The target is a DUF4440 domain-containing protein from Geodermatophilaceae, and the binder is a nanobody.

Target sequence: MARSDIDALNQTFEQGLEKGDADMVASVYAPDARLFPPGSDVVEGSAIRDFWQGAIDSGMGGGLETESLEEHGDIAVEQGRYVLRAAGDVVERGKYVVVHRQQPDGTWRFGLDIWNSSDPSASPA

Starting nanobody: QLQLQESGPGLVKPSETLSLTCTVSGGSVNDRSDYWGWIRQPPGKGLEWIGHIFFKGSTHYNPSLENRVTISVDTSKNQFSLKLSSVTAADTAVYYCARGRIFQFNSEHRGQGTLVTVSS

Co-folded model of the target and the binder:
Amino acid sequence: MARSDIDALNQTFEQGLEKGDADMVASVYAPDARLFPPGSDVVEGSAIRDFWQGAIDSGMGGGLETESLEEHGDIAVEQGRYVLRAAGDVVERGKYVVVHRQQPDGTWRFGLDIWNSSDPSASPA
Amino acid sequence: QLQLQESGPGLVKPSETLSLTCTVSGGSVNDRSDYWGWIRQPPGKGLEWIGHIFFKGSTHYNPSLENRVTISVDTSKNQFSLKLSSVTAADTAVYYCARGRIFQFNSEHRGQGTLVTVSS
Repeated sequence: MARSDIDALNQTFEQGLEKGDADMVASVYAPDARLFPPGSDVVEGSAIRDFWQGAIDSGMGGGLETESLEEHGDIAVEQGRYVLRAAGDVVERGKYVVVHRQQPDGTWRFGLDIWNSSDPSASPA
Repeated sequence: QLQLQESGPGLVKPSETLSLTCTVSGGSVNDRSDYWGWIRQPPGKGLEWIGHIFFKGSTHYNPSLENRVTISVDTSKNQFSLKLSSVTAADTAVYYCARGRIFQFNSEHRGQGTLVTVSS
């Protein structure tokens, strides 16, 4: 079952942020993965590592909590919630969907990763 | 359009506290998507990040400066500030205030900068 592998990926992601290790964070993504962050265009390739390095450099950490997982062959769709922290304080709460892709070696990786804030907006403008 | 304007004394004596204010217009220091920070550039050197503050007051400081740095927000004036204590000539630099946005970490809106000279 994909669930235990996906839990391990989420732990690796969280640990990478906590330790300030962008290579560890990037390791959870498939080679062809794409990020869909709020307020910017699609992020892919080596830019994924650079994106999370920017979060680390800004002092960000966080936690992920899976709410549902639907496995469909070599794809698994995870819906969850996140908490983003700076210096231990919660600065944002949000939700995400990750489409996981099973790799040729049987392991799972993040394929498509989209998220946005659940907090009331003060408007970006 | 968002505008950031640095203000404060251009000359500070050694061992005293450097104090700068950034006035924000065209935006709000209370915006939860933003964090507000300070960067400096010593003469002939690269930019050095000092630190920033998030809307709830959490701060993130450059470890090399953290013992001497305080960043704070005054929401009533739509301003944020930098205090850098115990200055020396090495703290002479152009100081910039800046707005960053959560999840746009490699992009920032920066003020024009103000020169602060530390000299007897």

The site spans a target helix around Asp50 to Ser58, strands carrying Tyr82, Leu84, Asp89 to Glu92 and Trp115, and loops around Pro38, Met60 and the C-terminal tail. Numbering runs sequentially along each chain, not by an antibody scheme. All structures and changes in binding here are computed, not measured. Each trial mutates the reference, the best design so far, beginning with the starting nanobody.

## Trial 1: Arg101Tyr

What happens when Arg101Tyr trades a positive charge in CDR3 for an aromatic ring?

The mutation is predicted to be harmful. Neither side chain touches the target consistently in this comparison, so the contacts do not explain the result.

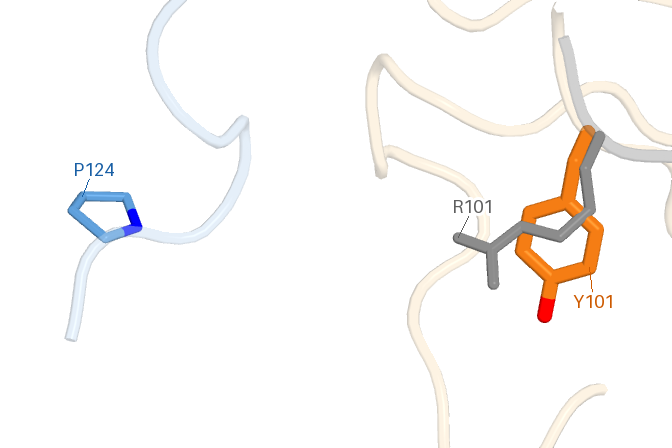
Arg101Tyr beside target Pro124, with the old side chain gray, the new one orange and the target blue. These views use one predicted model apiece and draw its polar contacts as dashes; the text counts only contacts that most of the models share.

## Trial 2: Ser58Asn

How does Ser58Asn, a larger polar residue in the binder's CDR2, fare?

It is predicted to be harmful. Serine rests against target Asp89 and hydrogen bonds to it. Asparagine still touches Asp89 but bonds to the backbone of target Ala86 instead, while binder His60 gains a bond to the backbone of the target's own Ser58. The new bonds apparently do not make up for the original.

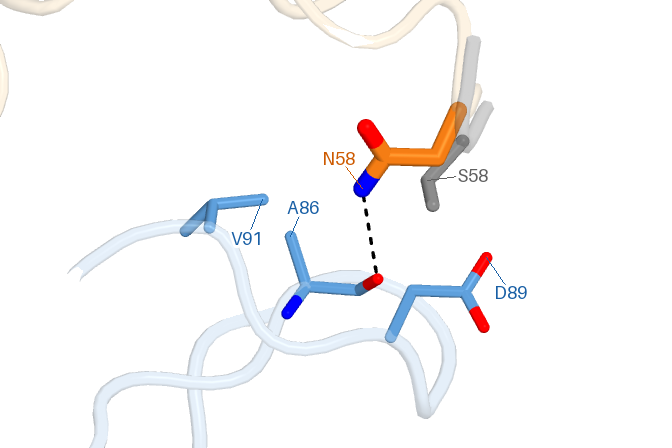
Binder Ser58Asn with target Ala86, Asp89 and Val91.

## Trial 3: Phe103Ile

What follows from Phe103Ile, which replaces a CDR3 ring with a branched hydrocarbon?

The change is predicted to be very harmful. Phenylalanine sits in a largely hydrophobic pocket formed by target Pro38, Phe51, Tyr82, Leu84 and Trp115. The isoleucine variant cannot be placed reliably on the target, so poorer filling of that pocket is only an inference.

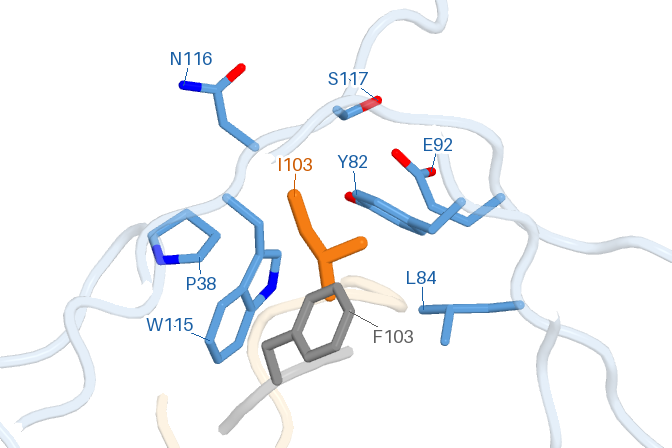
Phe103Ile with target residues including Pro38, Tyr82, Leu84 and Trp115.

## Trial 4: His52Leu

Does His52Leu in CDR2 help or hurt?

Leucine is predicted to be harmful. Histidine lies against target Ser58, at the end of the helix, and hydrogen bonds to its backbone. Leucine stays in contact, but its side chain cannot form that bond, which probably accounts for the setback.

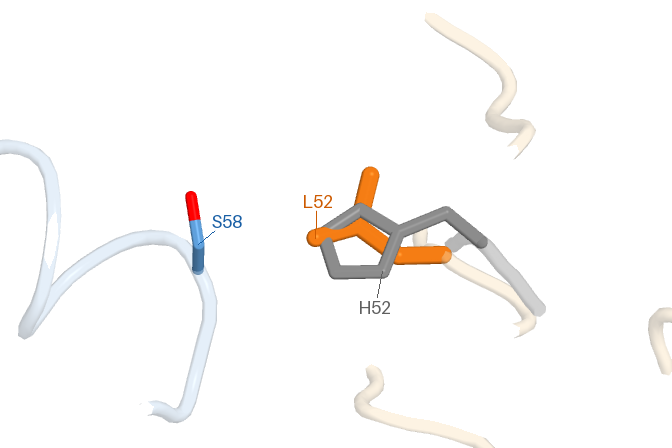
His52Leu beside target Ser58.

## Trial 5: Phe103Gln

How does the pocket respond to the polar amide of Phe103Gln?

This mutation is predicted to be harmful. Glutamine touches target Pro38 and Glu92 and hydrogen bonds to Tyr82, Glu92 and Trp115, but gives up the ring's contacts with Phe51 and Leu84. Binder Phe105 also exchanges target Ser58 for Phe51. The polar bonds may partly repay the lost packing, since the penalty is smaller than with isoleucine.

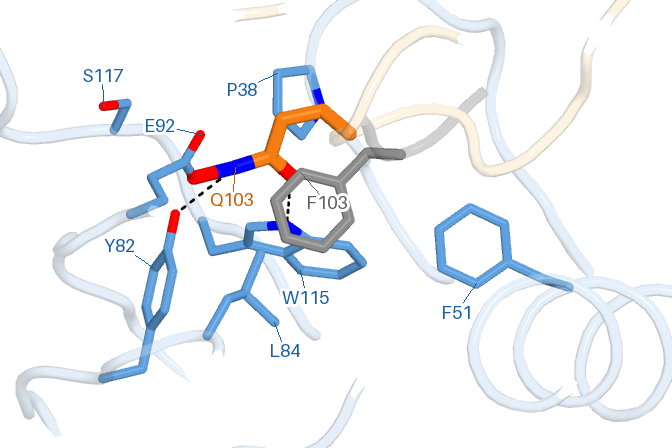
Phe103Gln with target residues including Pro38, Tyr82, Glu92 and Trp115.

## Trial 6: Phe103Thr

What about the short, hydroxyl-bearing side chain of Phe103Thr?

Threonine is predicted to be very harmful. Of the pocket residues, it reaches only Pro38. Elsewhere, binder Asp31 bonds to target Ser123, binder Tyr35 meets target Met60, and binder Phe105 trades target Ser58 for Phe51. None of this appears to compensate for an underfilled pocket.

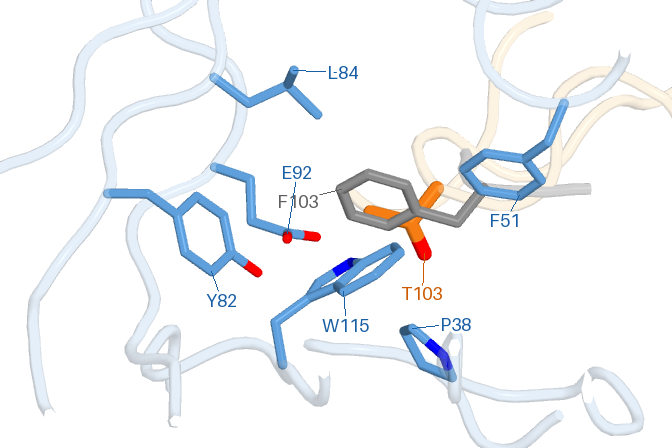
Phe103Thr with target residues including Pro38, Phe51 and Trp115.

## Trial 7: Phe103Leu

Where does Phe103Leu, hydrophobic but not aromatic, leave the design?

Far behind the reference: it is predicted to be very harmful. Leucine keeps target Tyr82, Leu84 and Trp115 and adds Glu92, but loses Pro38 and Phe51. Binder Ile102 picks up target Glu92, and binder Gln104 touches target Pro38 and bonds to its backbone. Hydrophobicity alone seems insufficient if the side chain cannot span the pocket.

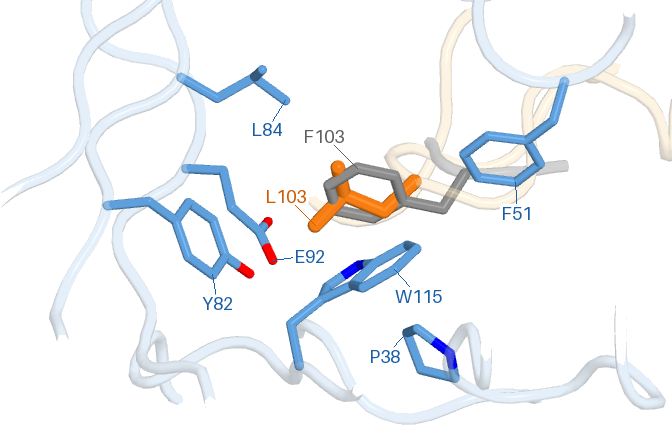
Phe103Leu with target residues including Tyr82, Leu84, Glu92 and Trp115.

## Trial 8: Arg32Leu

What is the effect of removing a CDR1 charge with Arg32Leu?

The effect is predicted to be harmful. Arginine lies against target Asp119 and forms a salt bridge with it, whereas leucine touches target Ala122. Binder Phe55 also loses target Val91, although binder His60 gains a bond to the backbone of target Ser58. The missing charge pair is a plausible cause.

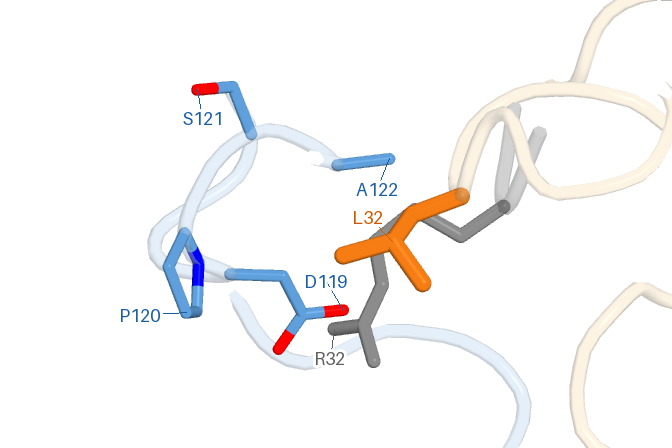
Arg32Leu with target Asp119, Pro120, Ser121 and Ala122.

## Trial 9: Ser58Leu

How does Ser58Leu, making this binder position nonpolar, compare with the reference?

It is predicted to be harmful. Leucine touches target Asp89 and Val91 but lacks serine's hydrogen bond to Asp89. Binder Phe55 loses target Val91, and binder His60 loses its packing against target Ser58 and its bond to the Gly59 backbone, while binder Asn106 gains a bond to the backbone of target Asp50. Both replacements for serine forfeit the Asp89 bond, suggesting that a small hydroxyl suits this spot.

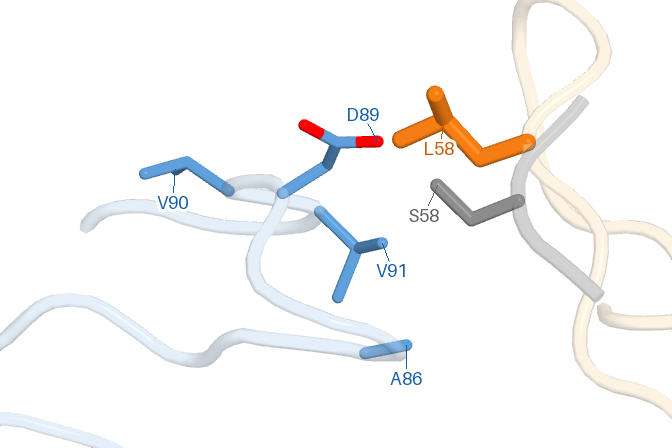
Binder Ser58Leu with target Ala86, Asp89, Val90 and Val91.

## Trial 10: Lys56Thr

What comes of shortening a CDR2 side chain with Lys56Thr?

The mutation is predicted to be helpful, and it joins the reference. Lysine only grazes target Val90, while threonine settles against target Asp89. A compact side chain may fit this strand better than a long, flexible one, even though lysine's charge would seem to suit the nearby aspartate.

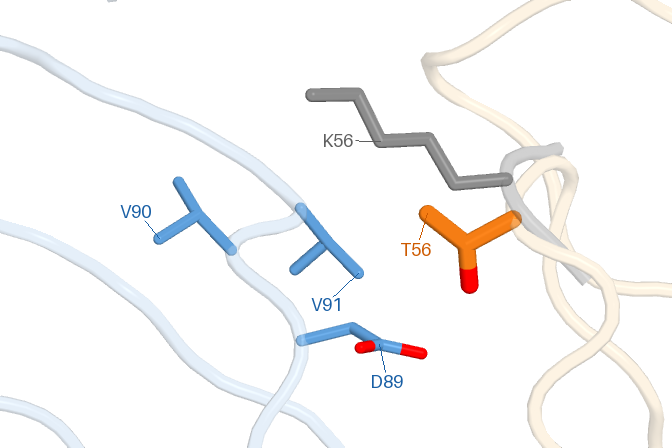
Lys56Thr with target Asp89, Val90 and Val91.

## Trial 11: Phe54Thr

With Thr56 in the binder, what does the nearby Phe54Thr do?

It is predicted to be harmful. Phenylalanine covers a hydrophobic patch of target Met60, Ala86 and Val91, of which threonine retains only Val91. Binder Ile102 gains contact with target Leu84, but the ring's broader coverage seems to matter more.

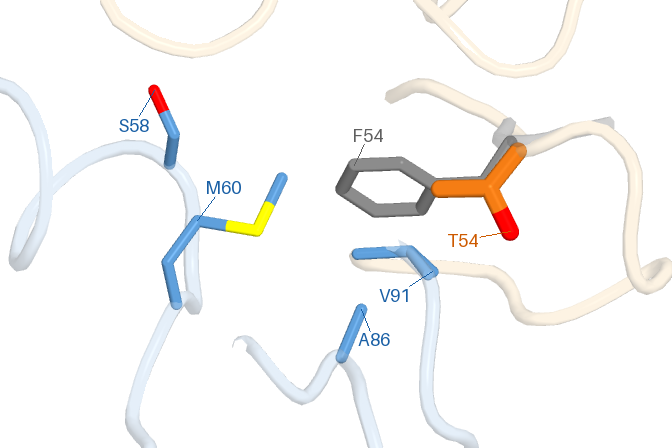
Phe54Thr with target Ser58, Met60, Ala86 and Val91.

## Trial 12: Phe103Ser

How does this reference respond to Phe103Ser?

Serine is predicted to be very harmful. The reference's phenylalanine touches target Pro38, Phe51, Tyr82, Leu84, Glu92 and Trp115. The mutant complex is too uncertain for its contacts to be read, though serine is presumably too small to fill that space.

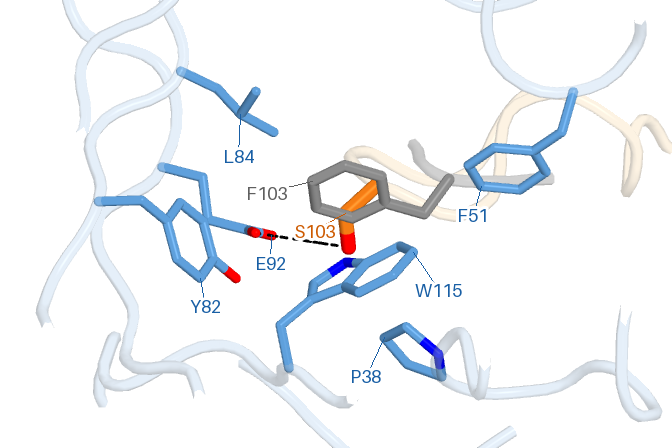
Phe103Ser with target residues including Phe51, Tyr82 and Trp115.

## Trial 13: Tyr35Arg

What results when Tyr35Arg brings a positive charge into CDR1?

The swap is predicted to be very harmful. Tyrosine hydrogen bonds to target Ser58, which arginine only brushes, and binder Phe105 gains contact with target Phe51. These modest changes do not fully explain so large a drop; losing the ring or accommodating a charge may contribute.

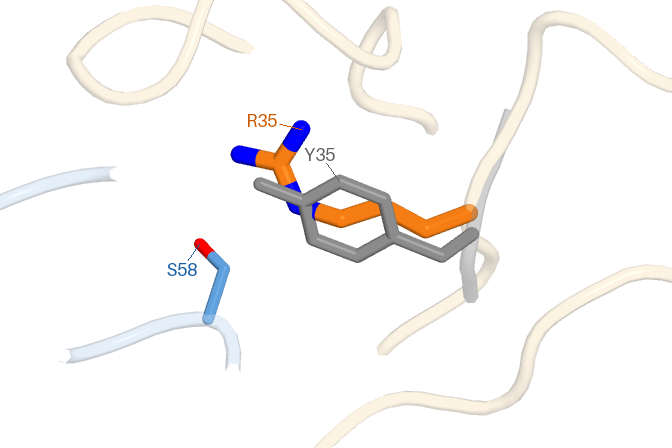
Tyr35Arg beside target Ser58.

## Trial 14: Asp31Tyr

Does Asp31Tyr, replacing a CDR1 acid with a ring, help or hurt?

Tyrosine is predicted to be helpful and is carried forward alongside Thr56. Aspartate hydrogen bonds to Ser123 in the target's tail, whereas tyrosine lies against that residue. Binder Ile102 also gains contact with target Glu92. Broader packing may be worth more here than a polar bond that competes with water.

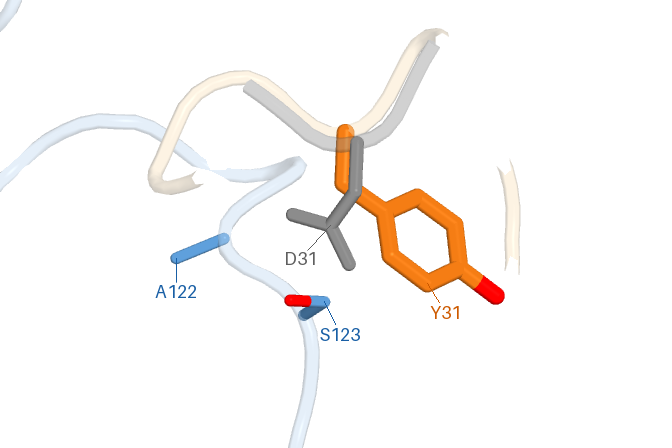
Asp31Tyr with target Ala122 and Ser123.

## Trial 15: Phe103Trp

What happens when Phe103Trp puts a larger ring system in the pocket?

The mutation is predicted to be helpful and enters the reference. Tryptophan keeps all of phenylalanine's partners, reaches target Trp52 and hydrogen bonds to target Glu92. Binder Tyr35 loses its bond to target Ser58, and binder Ile102 its contact with Glu92. Fuller packing and the indole NH probably outweigh those losses.

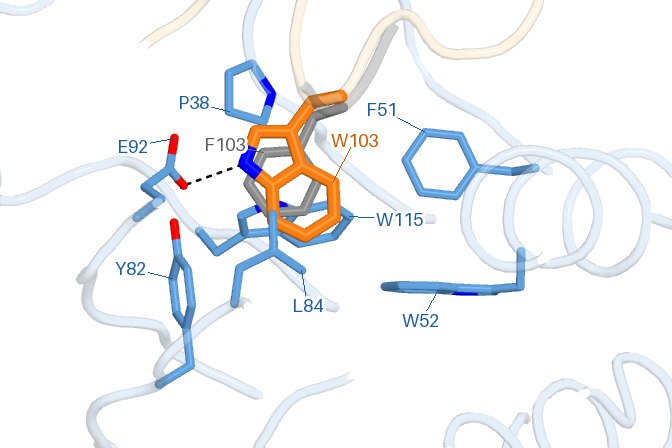
Phe103Trp with target residues including Trp52, Tyr82, Glu92 and Trp115.

## What the predictions favor

The best design combines Asp31Tyr + Lys56Thr + Phe103Trp and is predicted to bind far better than the starting nanobody.

Final nanobody: QLQLQESGPGLVKPSETLSLTCTVSGGSVNYRSDYWGWIRQPPGKGLEWIGHIFFTGSTHYNPSLENRVTISVDTSKNQFSLKLSSVTAADTAVYYCARGRIWQFNSEHRGQGTLVTVSS

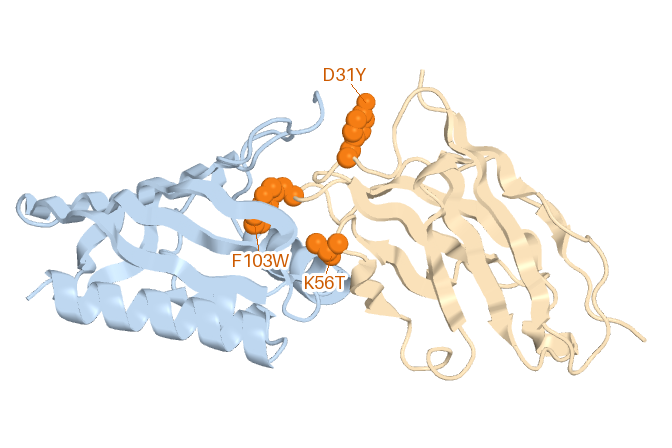
The final complex, with the target pale blue, the binder pale orange and the side chains of Asp31Tyr + Lys56Thr + Phe103Trp as orange spheres.

Above all, the predictions favor a large aromatic at binder position 103, ideally tryptophan, which both fills the pocket and bonds to target Glu92. Isoleucine, leucine, threonine and serine carry large penalties there, and glutamine a lesser one. Nearby, binder Phe105 covers the target helix and Met60, though no trial tests it.

In CDR2, they favor phenylalanine at 54 over the hydrophobic patch, histidine at 52 bonding to the helix end, and compact threonine and serine at 56 and 58 beside target Asp89. Toward the target's tail, tyrosine is preferred at binder position 31 and arginine at 32 and 101. In the final model, Arg101 bonds to target Ser123 and the Pro124 backbone, while Arg32 is no longer among the steady contacts. Binder position 35 favors tyrosine over arginine, although its hydrogen bond appears dispensable.

The changes to avoid, by these predictions, are shrinking the binder's aromatics at 54 and 103, removing the hydrogen bonds made by its His52 and Ser58, and placing arginine at 35.